# Mutations in an Antibody Fv Against a Putative Acetyltransferase

The target was a putative acetyltransferase from Termititenax; the sequence shown may be one domain of it.

Target sequence: MHKIITINNCTAGRVEYTIAADELQILDVYVQPEYRRQGLAENALRELFGENPRLNNAYLEVRVSNQAALNLYLKLGFTKTGLRKNYYSTPVEDAVLLRKELTRVV

Starting antibody, heavy-chain then light-chain variable domain, each numbered sequentially: VH: QVQLVQSGAEVKKPGSSVKVSCKASGGSISDIIISWVRQAPGQGLEWMGWIITNPSNTNYAQKFQGRVIITADESSNTAYMELNSLKSEDTAVYYCAKLPLSIFLNIDIDDDDDIEIWGQGTMVTVSS VL: DIVLTQTPLSLPVSLGDQASISCRSSQSLLDDDGNNSLHWYLQKPGQSPKLLIYKASERYSGVPDRFSGSGSGTDFTLKISRVEAEDLGVYFCSQINLSIKMTFGAGTKLELK

The two are predicted to dock like this:
Amino acid sequence: MHKIITINNCTAGRVEYTIAADELQILDVYVQPEYRRQGLAENALRELFGENPRLNNAYLEVRVSNQAALNLYLKLGFTKTGLRKNYYSTPVEDAVLLRKELTRVV
Amino acid sequence: QVQLVQSGAEVKKPGSSVKVSCKASGGSISDIIISWVRQAPGQGLEWMGWIITNPSNTNYAQKFQGRVIITADESSNTAYMELNSLKSEDTAVYYCAKLPLSIFLNIDIDDDDDIEIWGQGTMVTVSS
Amino acid sequence: DIVLTQTPLSLPVSLGDQASISCRSSQSLLDDDGNNSLHWYLQKPGQSPKLLIYKASERYSGVPDRFSGSGSGTDFTLKISRVEAEDLGVYFCSQINLSIKMTFGAGTKLELK
């Protein structure tokens, strides 16, 4: 599934994700270089959470070296749940496992 | 490079409040975790709390819960630590710090941008 | 809260000596990934603390290899193989993790005899 990131009706990036039961798995977040550092990824993820009010958790994996993504997800309320050794290839790298509890307002 | 510059020394009376500022330059406070640590004269280090900005996600040491308020203003790129109901025991140097993200996540990161930065410290003296 | 107990509180040395500082945690600091959330800092007079060792045994950037950390779970040790004048100051162990509250040991003053 995809959520397209737009600015002024132009495509600026995307969020790739799956939903299984009440669990959201974020697979990839991409913003084109010329649109980065404008909060577009953050806003798109907050919109995705708001559009899916029945979800309990969001999950993702991120390269340990990807400090920008780690900071973004921590800002969004994700917390570390584990580490997956040698998860990535080209180059080989560990993944940080992150989880956000999604709270539904009644 | 990222730098943290704190507000100047303050002299306060018991029962009053102090608000110490920590201005970041060379980077955004929304991209870092700011910790607050104090040190009484001749004493050890005490962690007070940390903040991740927007939405405010704070964690306070139990000793300071109910007396400390840690905030951040992204528009001024400044974090704040407010300590209420001051006592003579609150006389200390107050530091803000950006610690390496690898420490907070308990992971191995070999990243030149994952560096330790401390403010210069703010002396707060509480005396009658 | 996790309590960190350092011993000794004062460690007199001569230059060139080996120094050893102990830190004991009230709870295990070993996570499910096999990493220990125990860190070591040096504070020299009039300076802010400086990170030396993180995750019990990993040297921070620019830290000389005469510093080494060891231990797991509840018992940790910082060793200096050959003390130099620039190593004098107060050493703190610390537990730092987003999942729990951060704490510091009381400190160990490394000083000349």

Every structure and every binding effect described here was computed, not measured.

## Heavy-chain N106W

This variant replaced heavy-chain Asn106, in CDR-H3, with tryptophan. The mutation was predicted to leave the antibody's hold on the target looser than that of the reference, here the starting design. Asn106 had met the target through its backbone, which hydrogen-bonded to target Lys80. With Trp106 the model gave no dependable placement of the antibody, so no new contact can be read from it. The large aromatic side chain may simply have been too bulky for a spot where the backbone had been doing the work. The reference kept Asn106.

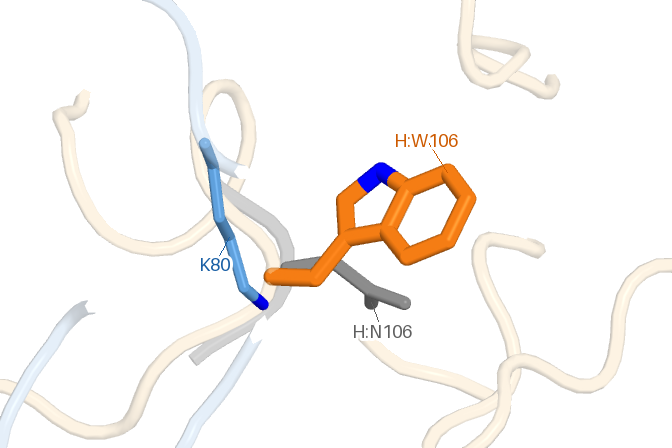
Heavy-chain N106W, with the old side chain in gray, the new one in orange and target Lys80 in blue. Only one of the repeated predictions is pictured each time, with dashes for its possible hydrogen bonds; the text follows the consensus of the predictions, so the two can differ.

## Light-chain L98Q

Light-chain Leu98, in CDR-L3, became glutamine. As long as L98Q was included, the antibody was predicted to outbind the reference. Leu98 had rested against target Leu74, one apolar side chain against another. Gln98 made no lasting contact in this model, but heavy-chain Phe104 now covered Leu74. The aromatic ring may have made up for the lost leucine, since it too is apolar. L98Q was carried forward.

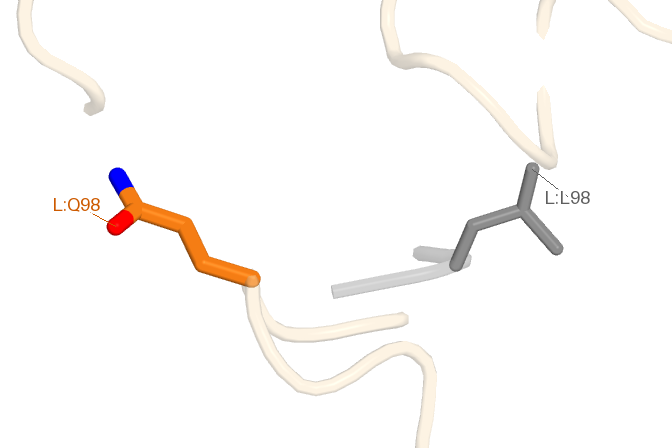
Light-chain L98Q, with the old antibody laid onto the new pose and no target residue close enough to be drawn.

## Heavy-chain N54G and D110K

Two heavy-chain mutations were made together: N54G in CDR-H2 and D110K in CDR-H3. On the matter of this pair, binding was predicted to improve. Asn54 had made only glancing contact with target Glu42 and Lys75, and Gly54, having no side chain, made none that lasted. At position 110 a negative charge became a positive one, yet neither Asp110 nor Lys110 held a steady contact in these models. The contacts therefore do not explain the gain, and the pair does not show which mutation produced it. Both joined the reference.

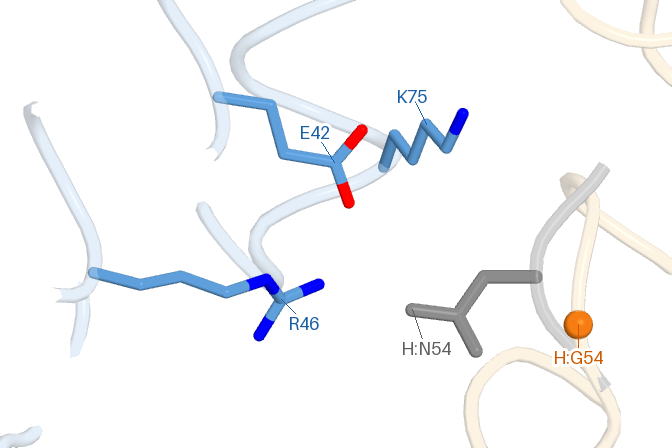
Heavy-chain N54G near target Glu42, Arg46 and Lys75.

## Heavy-chain L101N and light-chain D31Y

This variant combined heavy-chain L101N, in CDR-H3, with light-chain D31Y, in CDR-L1. When the two were put into the antibody, its predicted affinity for the target fell steeply. Leu101 had lain against target Gln67 and Leu70, while light-chain Asp31 had formed a salt bridge with target Lys80. The modelled pose of the variant was too uncertain to show what Asn101 or Tyr31 did instead. Both changes removed something plausible: asparagine is more polar than leucine, and tyrosine lacks the negative charge that had paired with Lys80. Their separate effects cannot be told apart here. The reference was unchanged.

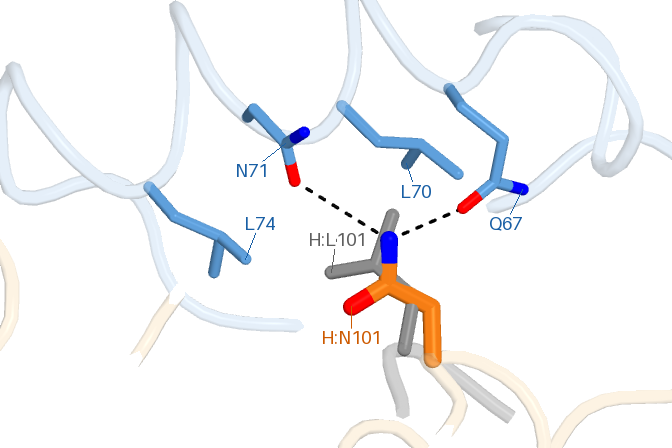
Heavy-chain L101N near target Gln67, Leu70, Asn71 and Leu74.

## Heavy-chain I107L and D114L

Two CDR-H3 positions changed at once, through heavy-chain I107L and D114L. With both installed, the antibody was predicted to prove much inferior to the reference. Ile107 had nestled against target Val64, Lys80 and Val96, and Asp114 had only brushed target Gln67. Neither leucine could be placed reliably. Leucine is as apolar as isoleucine and similar in size, so a loss of greasiness at 107 cannot be the reason. The difference in side-chain shape there, or the lost charge at 114, may have mattered, but the pair does not separate them. Both original residues stayed.

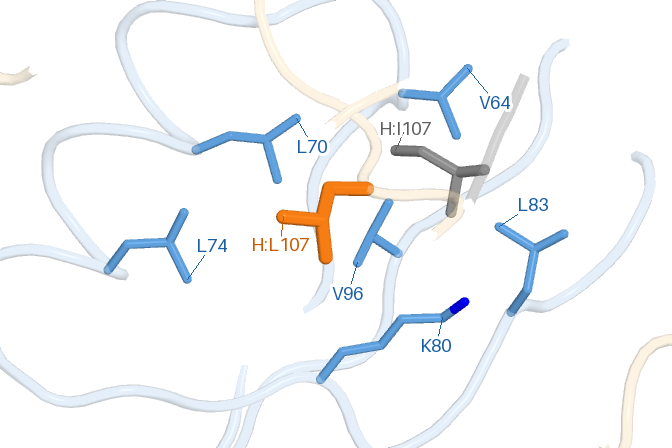
Heavy-chain I107L, laid onto the earlier design's pose, near target Val64, Leu70, Leu74, Lys80, Leu83 and Val96.

## Light-chain I100T

Light-chain Ile100, in CDR-L3, was replaced by threonine, which is smaller and more polar. Under I100T, binding to the target was predicted to be better. Neither Ile100 nor Thr100 held a steady contact with the target. The one recorded shift lay elsewhere, where heavy-chain Ile107 gave up its contact with target Val96. A lost contact hardly accounts for a gain, so the cause remains open. I100T entered the reference.

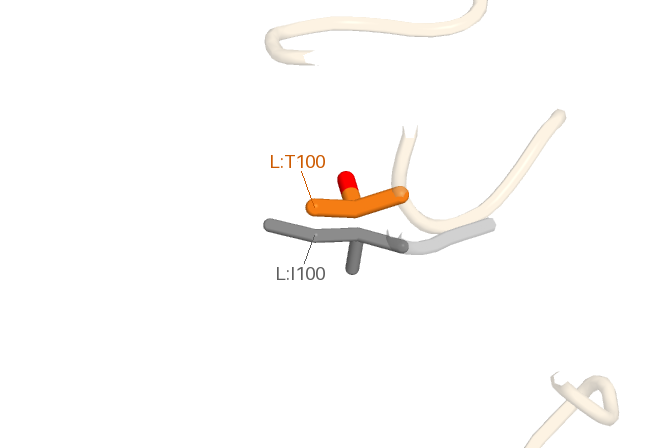
Light-chain I100T, with no target residue close enough to be drawn.

## Heavy-chain I29V and S102A with light-chain D32S

Three mutations arrived together: heavy-chain I29V in CDR-H1, heavy-chain S102A in CDR-H3 and light-chain D32S in CDR-L1. Together they were predicted to leave the antibody's hold on the target tighter than the reference's. None of the three positions had a steady target contact before or after. The changes appeared elsewhere in CDR-H3: Ile107 met target Val64, Lys110 met Ser65 and Asp114 met Gln67, while Leu101 left Leu70 and Asp111 lost a hydrogen bond to Gln67. The gain may reflect this resettling of the loop, but no single mutation can be credited. All three were carried forward.

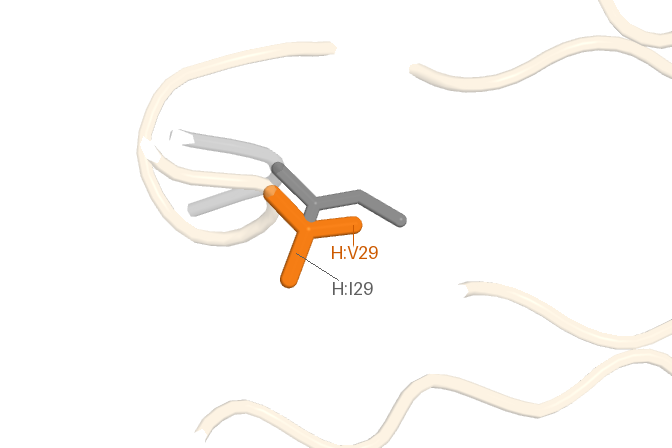
Heavy-chain I29V, with no target residue close enough to be drawn.

## Heavy-chain K110D

This variant returned heavy-chain position 110 to the aspartate of the starting design. As long as K110D was included, the antibody was predicted to underperform the reference. Lys110 had lain along target Val64 and Ser65; Asp110 reached neither. Leu101 regained Leu70 and Asp111 regained its hydrogen bond to Gln67, but these did not make up the difference. The longer side chain of lysine probably covered ground that the short aspartate could not. Because this mutation was tested alone, it supports a real contribution from Lys110 in the predictions. Lysine stayed.

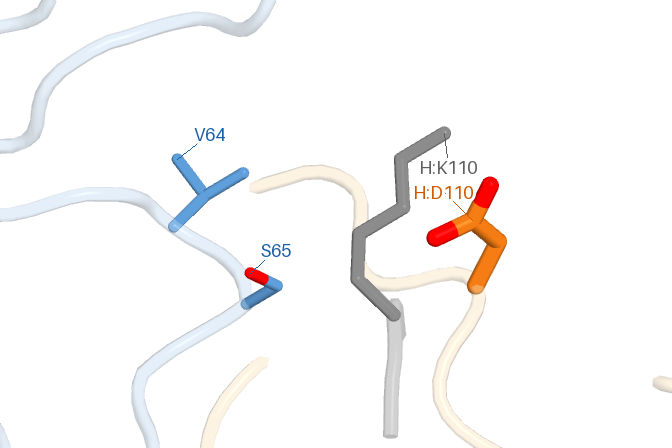
Heavy-chain K110D near target Val64 and Ser65.

## Heavy-chain P55Q and K110S with light-chain D33V

Here heavy-chain P55Q, in CDR-H2, and K110S, in CDR-H3, were joined by light-chain D33V, in CDR-L1. On the matter of this trio, predicted binding suffered badly. Gln55 gained contact with target Lys75 and Leu76, where Pro55 had only grazed Arg46 and Lys75. Ser110 kept Ser65 and hydrogen-bonded to Gln67, but lost Val64. Asp33 had paired with target Lys80, touched Gly82 and Leu83, and hydrogen-bonded to the backbone of Leu83. Val33 instead touched Leu83, Arg84 and Lys85, and the unchanged light-chain Asp31 also lost its salt bridge with Lys80. An uncharged valine cannot answer a lysine's charge, which is a likely part of the loss, though the three mutations were never separated. None was kept.

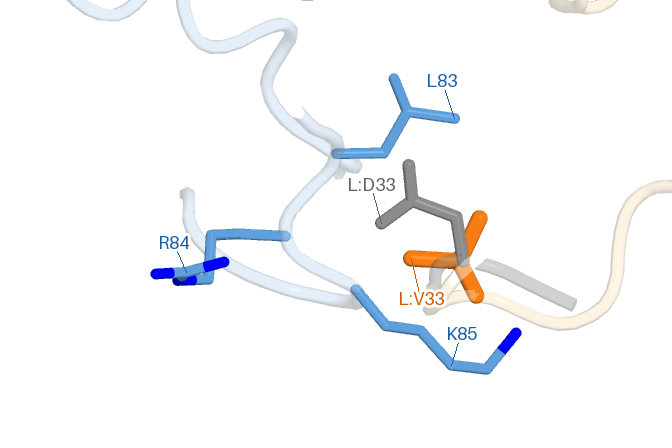
Light-chain D33V, with the old antibody laid onto the new pose, near target Leu83, Arg84 and Lys85.

## Heavy-chain I33P

Heavy-chain Ile33, in CDR-H1, became proline. When I33P was put into the antibody, predicted affinity for the target fell sharply. Ile33 had touched target Leu74 only lightly, and Pro33 touched Asn71 just as lightly. The backbone of heavy-chain Asn106 even recovered its hydrogen bond to Lys80. These contacts do not explain so large a loss. Proline is unusually rigid, but the model does not show whether that mattered. Ile33 remained.

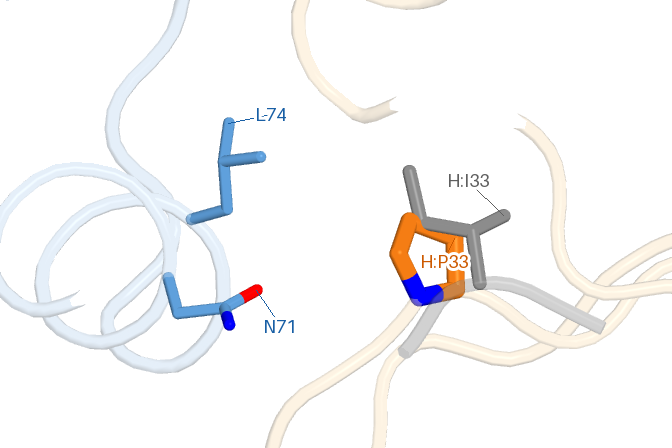
Heavy-chain I33P near target Asn71 and Leu74.

## Heavy-chain I107E and D114S

The same two CDR-H3 positions changed again, this time as heavy-chain I107E and D114S. With both installed, the antibody was predicted to prove far inferior. Ile107 had rested against target Val64 and Lys80, and Asp114 against Gln67. In the variant the antibody sat differently on the target: Glu107 formed a salt bridge with Arg14 and lay against Tyr30, while Ser114 had no steady contact. A charged glutamate is probably a poor neighbor for Val64, and its new partner lay away from the original site. Again the pair does not divide the blame. The reference stood.

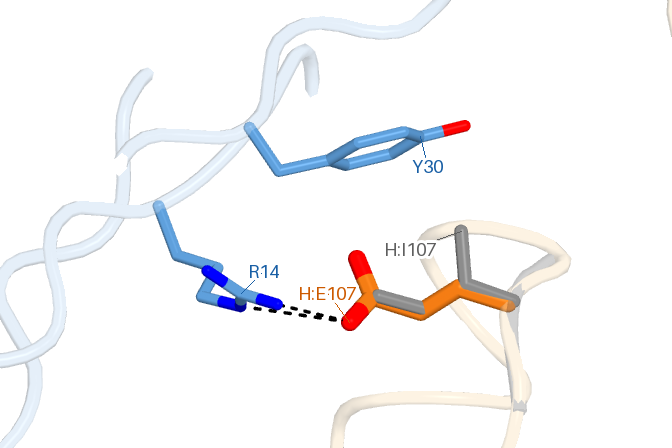
Heavy-chain I107E, with the old antibody laid onto the new pose, near target Arg14 and Tyr30.

## Heavy-chain S30N

Heavy-chain Ser30, in CDR-H1, became asparagine. Under S30N, binding to the target was predicted to be worse. Ser30 had lightly touched target Lys75, whereas the backbone of Asn30 hydrogen-bonded to it. An added hydrogen bond would not suggest a loss, so the contacts leave the result unexplained. Serine was retained.

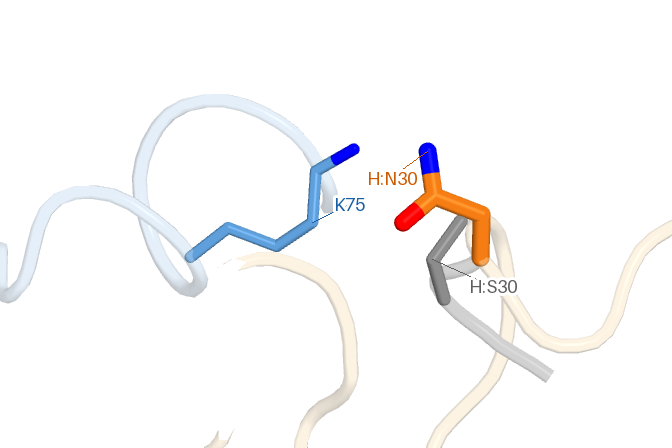
Heavy-chain S30N near target Lys75.

## Heavy-chain L101R

Heavy-chain Leu101 was tested again, now alone and as arginine. L101R was predicted to leave the antibody's hold on the target much looser than the reference's. Leu101 had lain against target Gln67 and Asn71. Arg101 kept both, added Leu74 and hydrogen-bonded to Gln67, while the backbone of Asn106 regained its bond to Lys80. More contacts did not mean better predicted binding. A likely reason is that arginine's charge found no opposite charge among these neighbors. Leucine stayed.

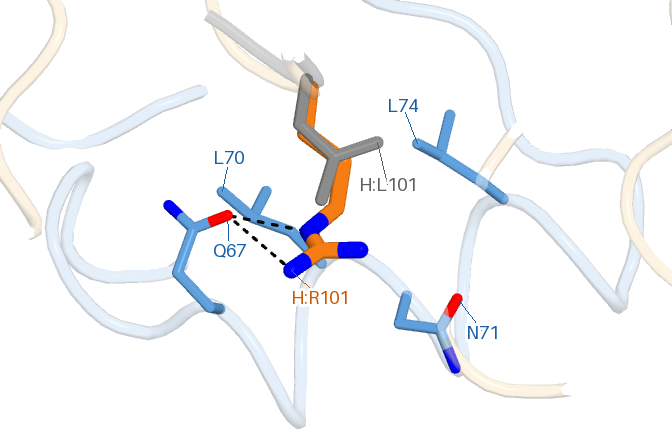
Heavy-chain L101R near target Gln67, Leu70, Asn71 and Leu74.

## Heavy-chain D111N and light-chain S32D

The last variant paired heavy-chain D111N, in CDR-H3, with light-chain S32D, which restored the starting residue in CDR-L1. As long as both were included, the antibody was predicted to track the reference closely. Asp111 had touched target Gln67; Asn111 kept that contact and hydrogen-bonded to the backbone of Ser65. Light-chain position 32 had no steady contact either way. Gln67 is uncharged, so losing the charge at 111 may have cost little, although two small opposing effects could also have canceled. The reference was not replaced.

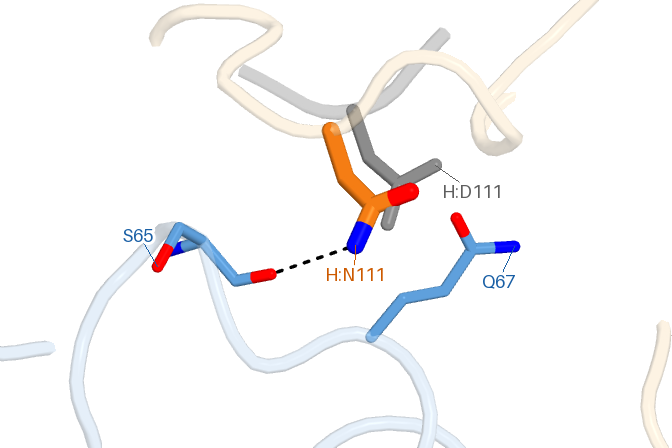
Heavy-chain D111N near target Ser65 and Gln67.

## The Final Design

The best design was therefore the one reached with I29V, S102A and D32S. It also carried L98Q, N54G, D110K and I100T, and it was predicted to bind far better than the starting antibody.

Final antibody, heavy-chain then light-chain variable domain: VH: QVQLVQSGAEVKKPGSSVKVSCKASGGSVSDIIISWVRQAPGQGLEWMGWIITGPSNTNYAQKFQGRVIITADESSNTAYMELNSLKSEDTAVYYCAKLPLAIFLNIDIKDDDDIEIWGQGTMVTVSS VL: DIVLTQTPLSLPVSLGDQASISCRSSQSLLDSDGNNSLHWYLQKPGQSPKLLIYKASERYSGVPDRFSGSGSGTDFTLKISRVEAEDLGVYFCSQINQSTKMTFGAGTKLELK

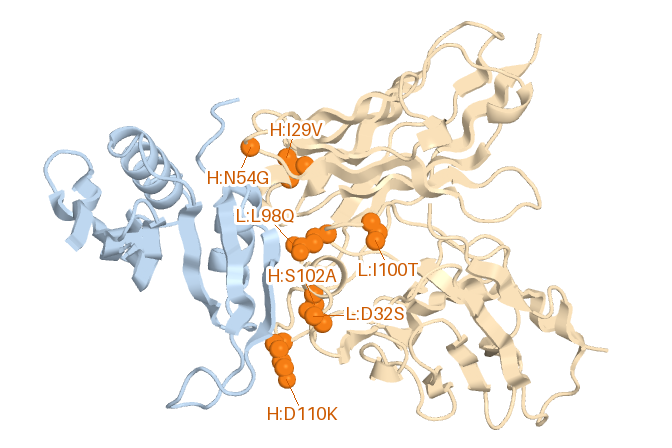
The whole final complex, with the target in pale blue, the antibody in pale orange and the side chains that differ from the start as orange spheres.

## What This Target Wants from a Binder

The predictions favor an apolar center in CDR-H3. Heavy-chain position 101 wanted leucine: arginine alone was far worse, and asparagine was too, though alongside another mutation. Position 107 appeared to want isoleucine, against target Val64 and Lys80. Leucine and glutamate both fared badly there, but each time Asp114 had changed as well, so keeping that aspartate is also prudent.

Around this center, charge should match charge. Light-chain Asp31 and Asp33 both faced target Lys80, and the variants that replaced either one were far worse, though always with other mutations present. Heavy-chain Asp31 paired with target Arg37 and was never tested. At heavy-chain 110, a long lysine beside Val64 and Ser65 was favored over aspartate.

Light-chain position 98 favored glutamine over leucine; in the final model it touched Thr79 and Lys80 and hydrogen-bonded to the backbone of Lys80. The predictions advise against tryptophan at heavy-chain 106, proline at 33 and asparagine at 30. They also caution against judging a mutation by its new contacts alone, since L101R and S30N each gained a hydrogen bond and were still predicted to bind less well.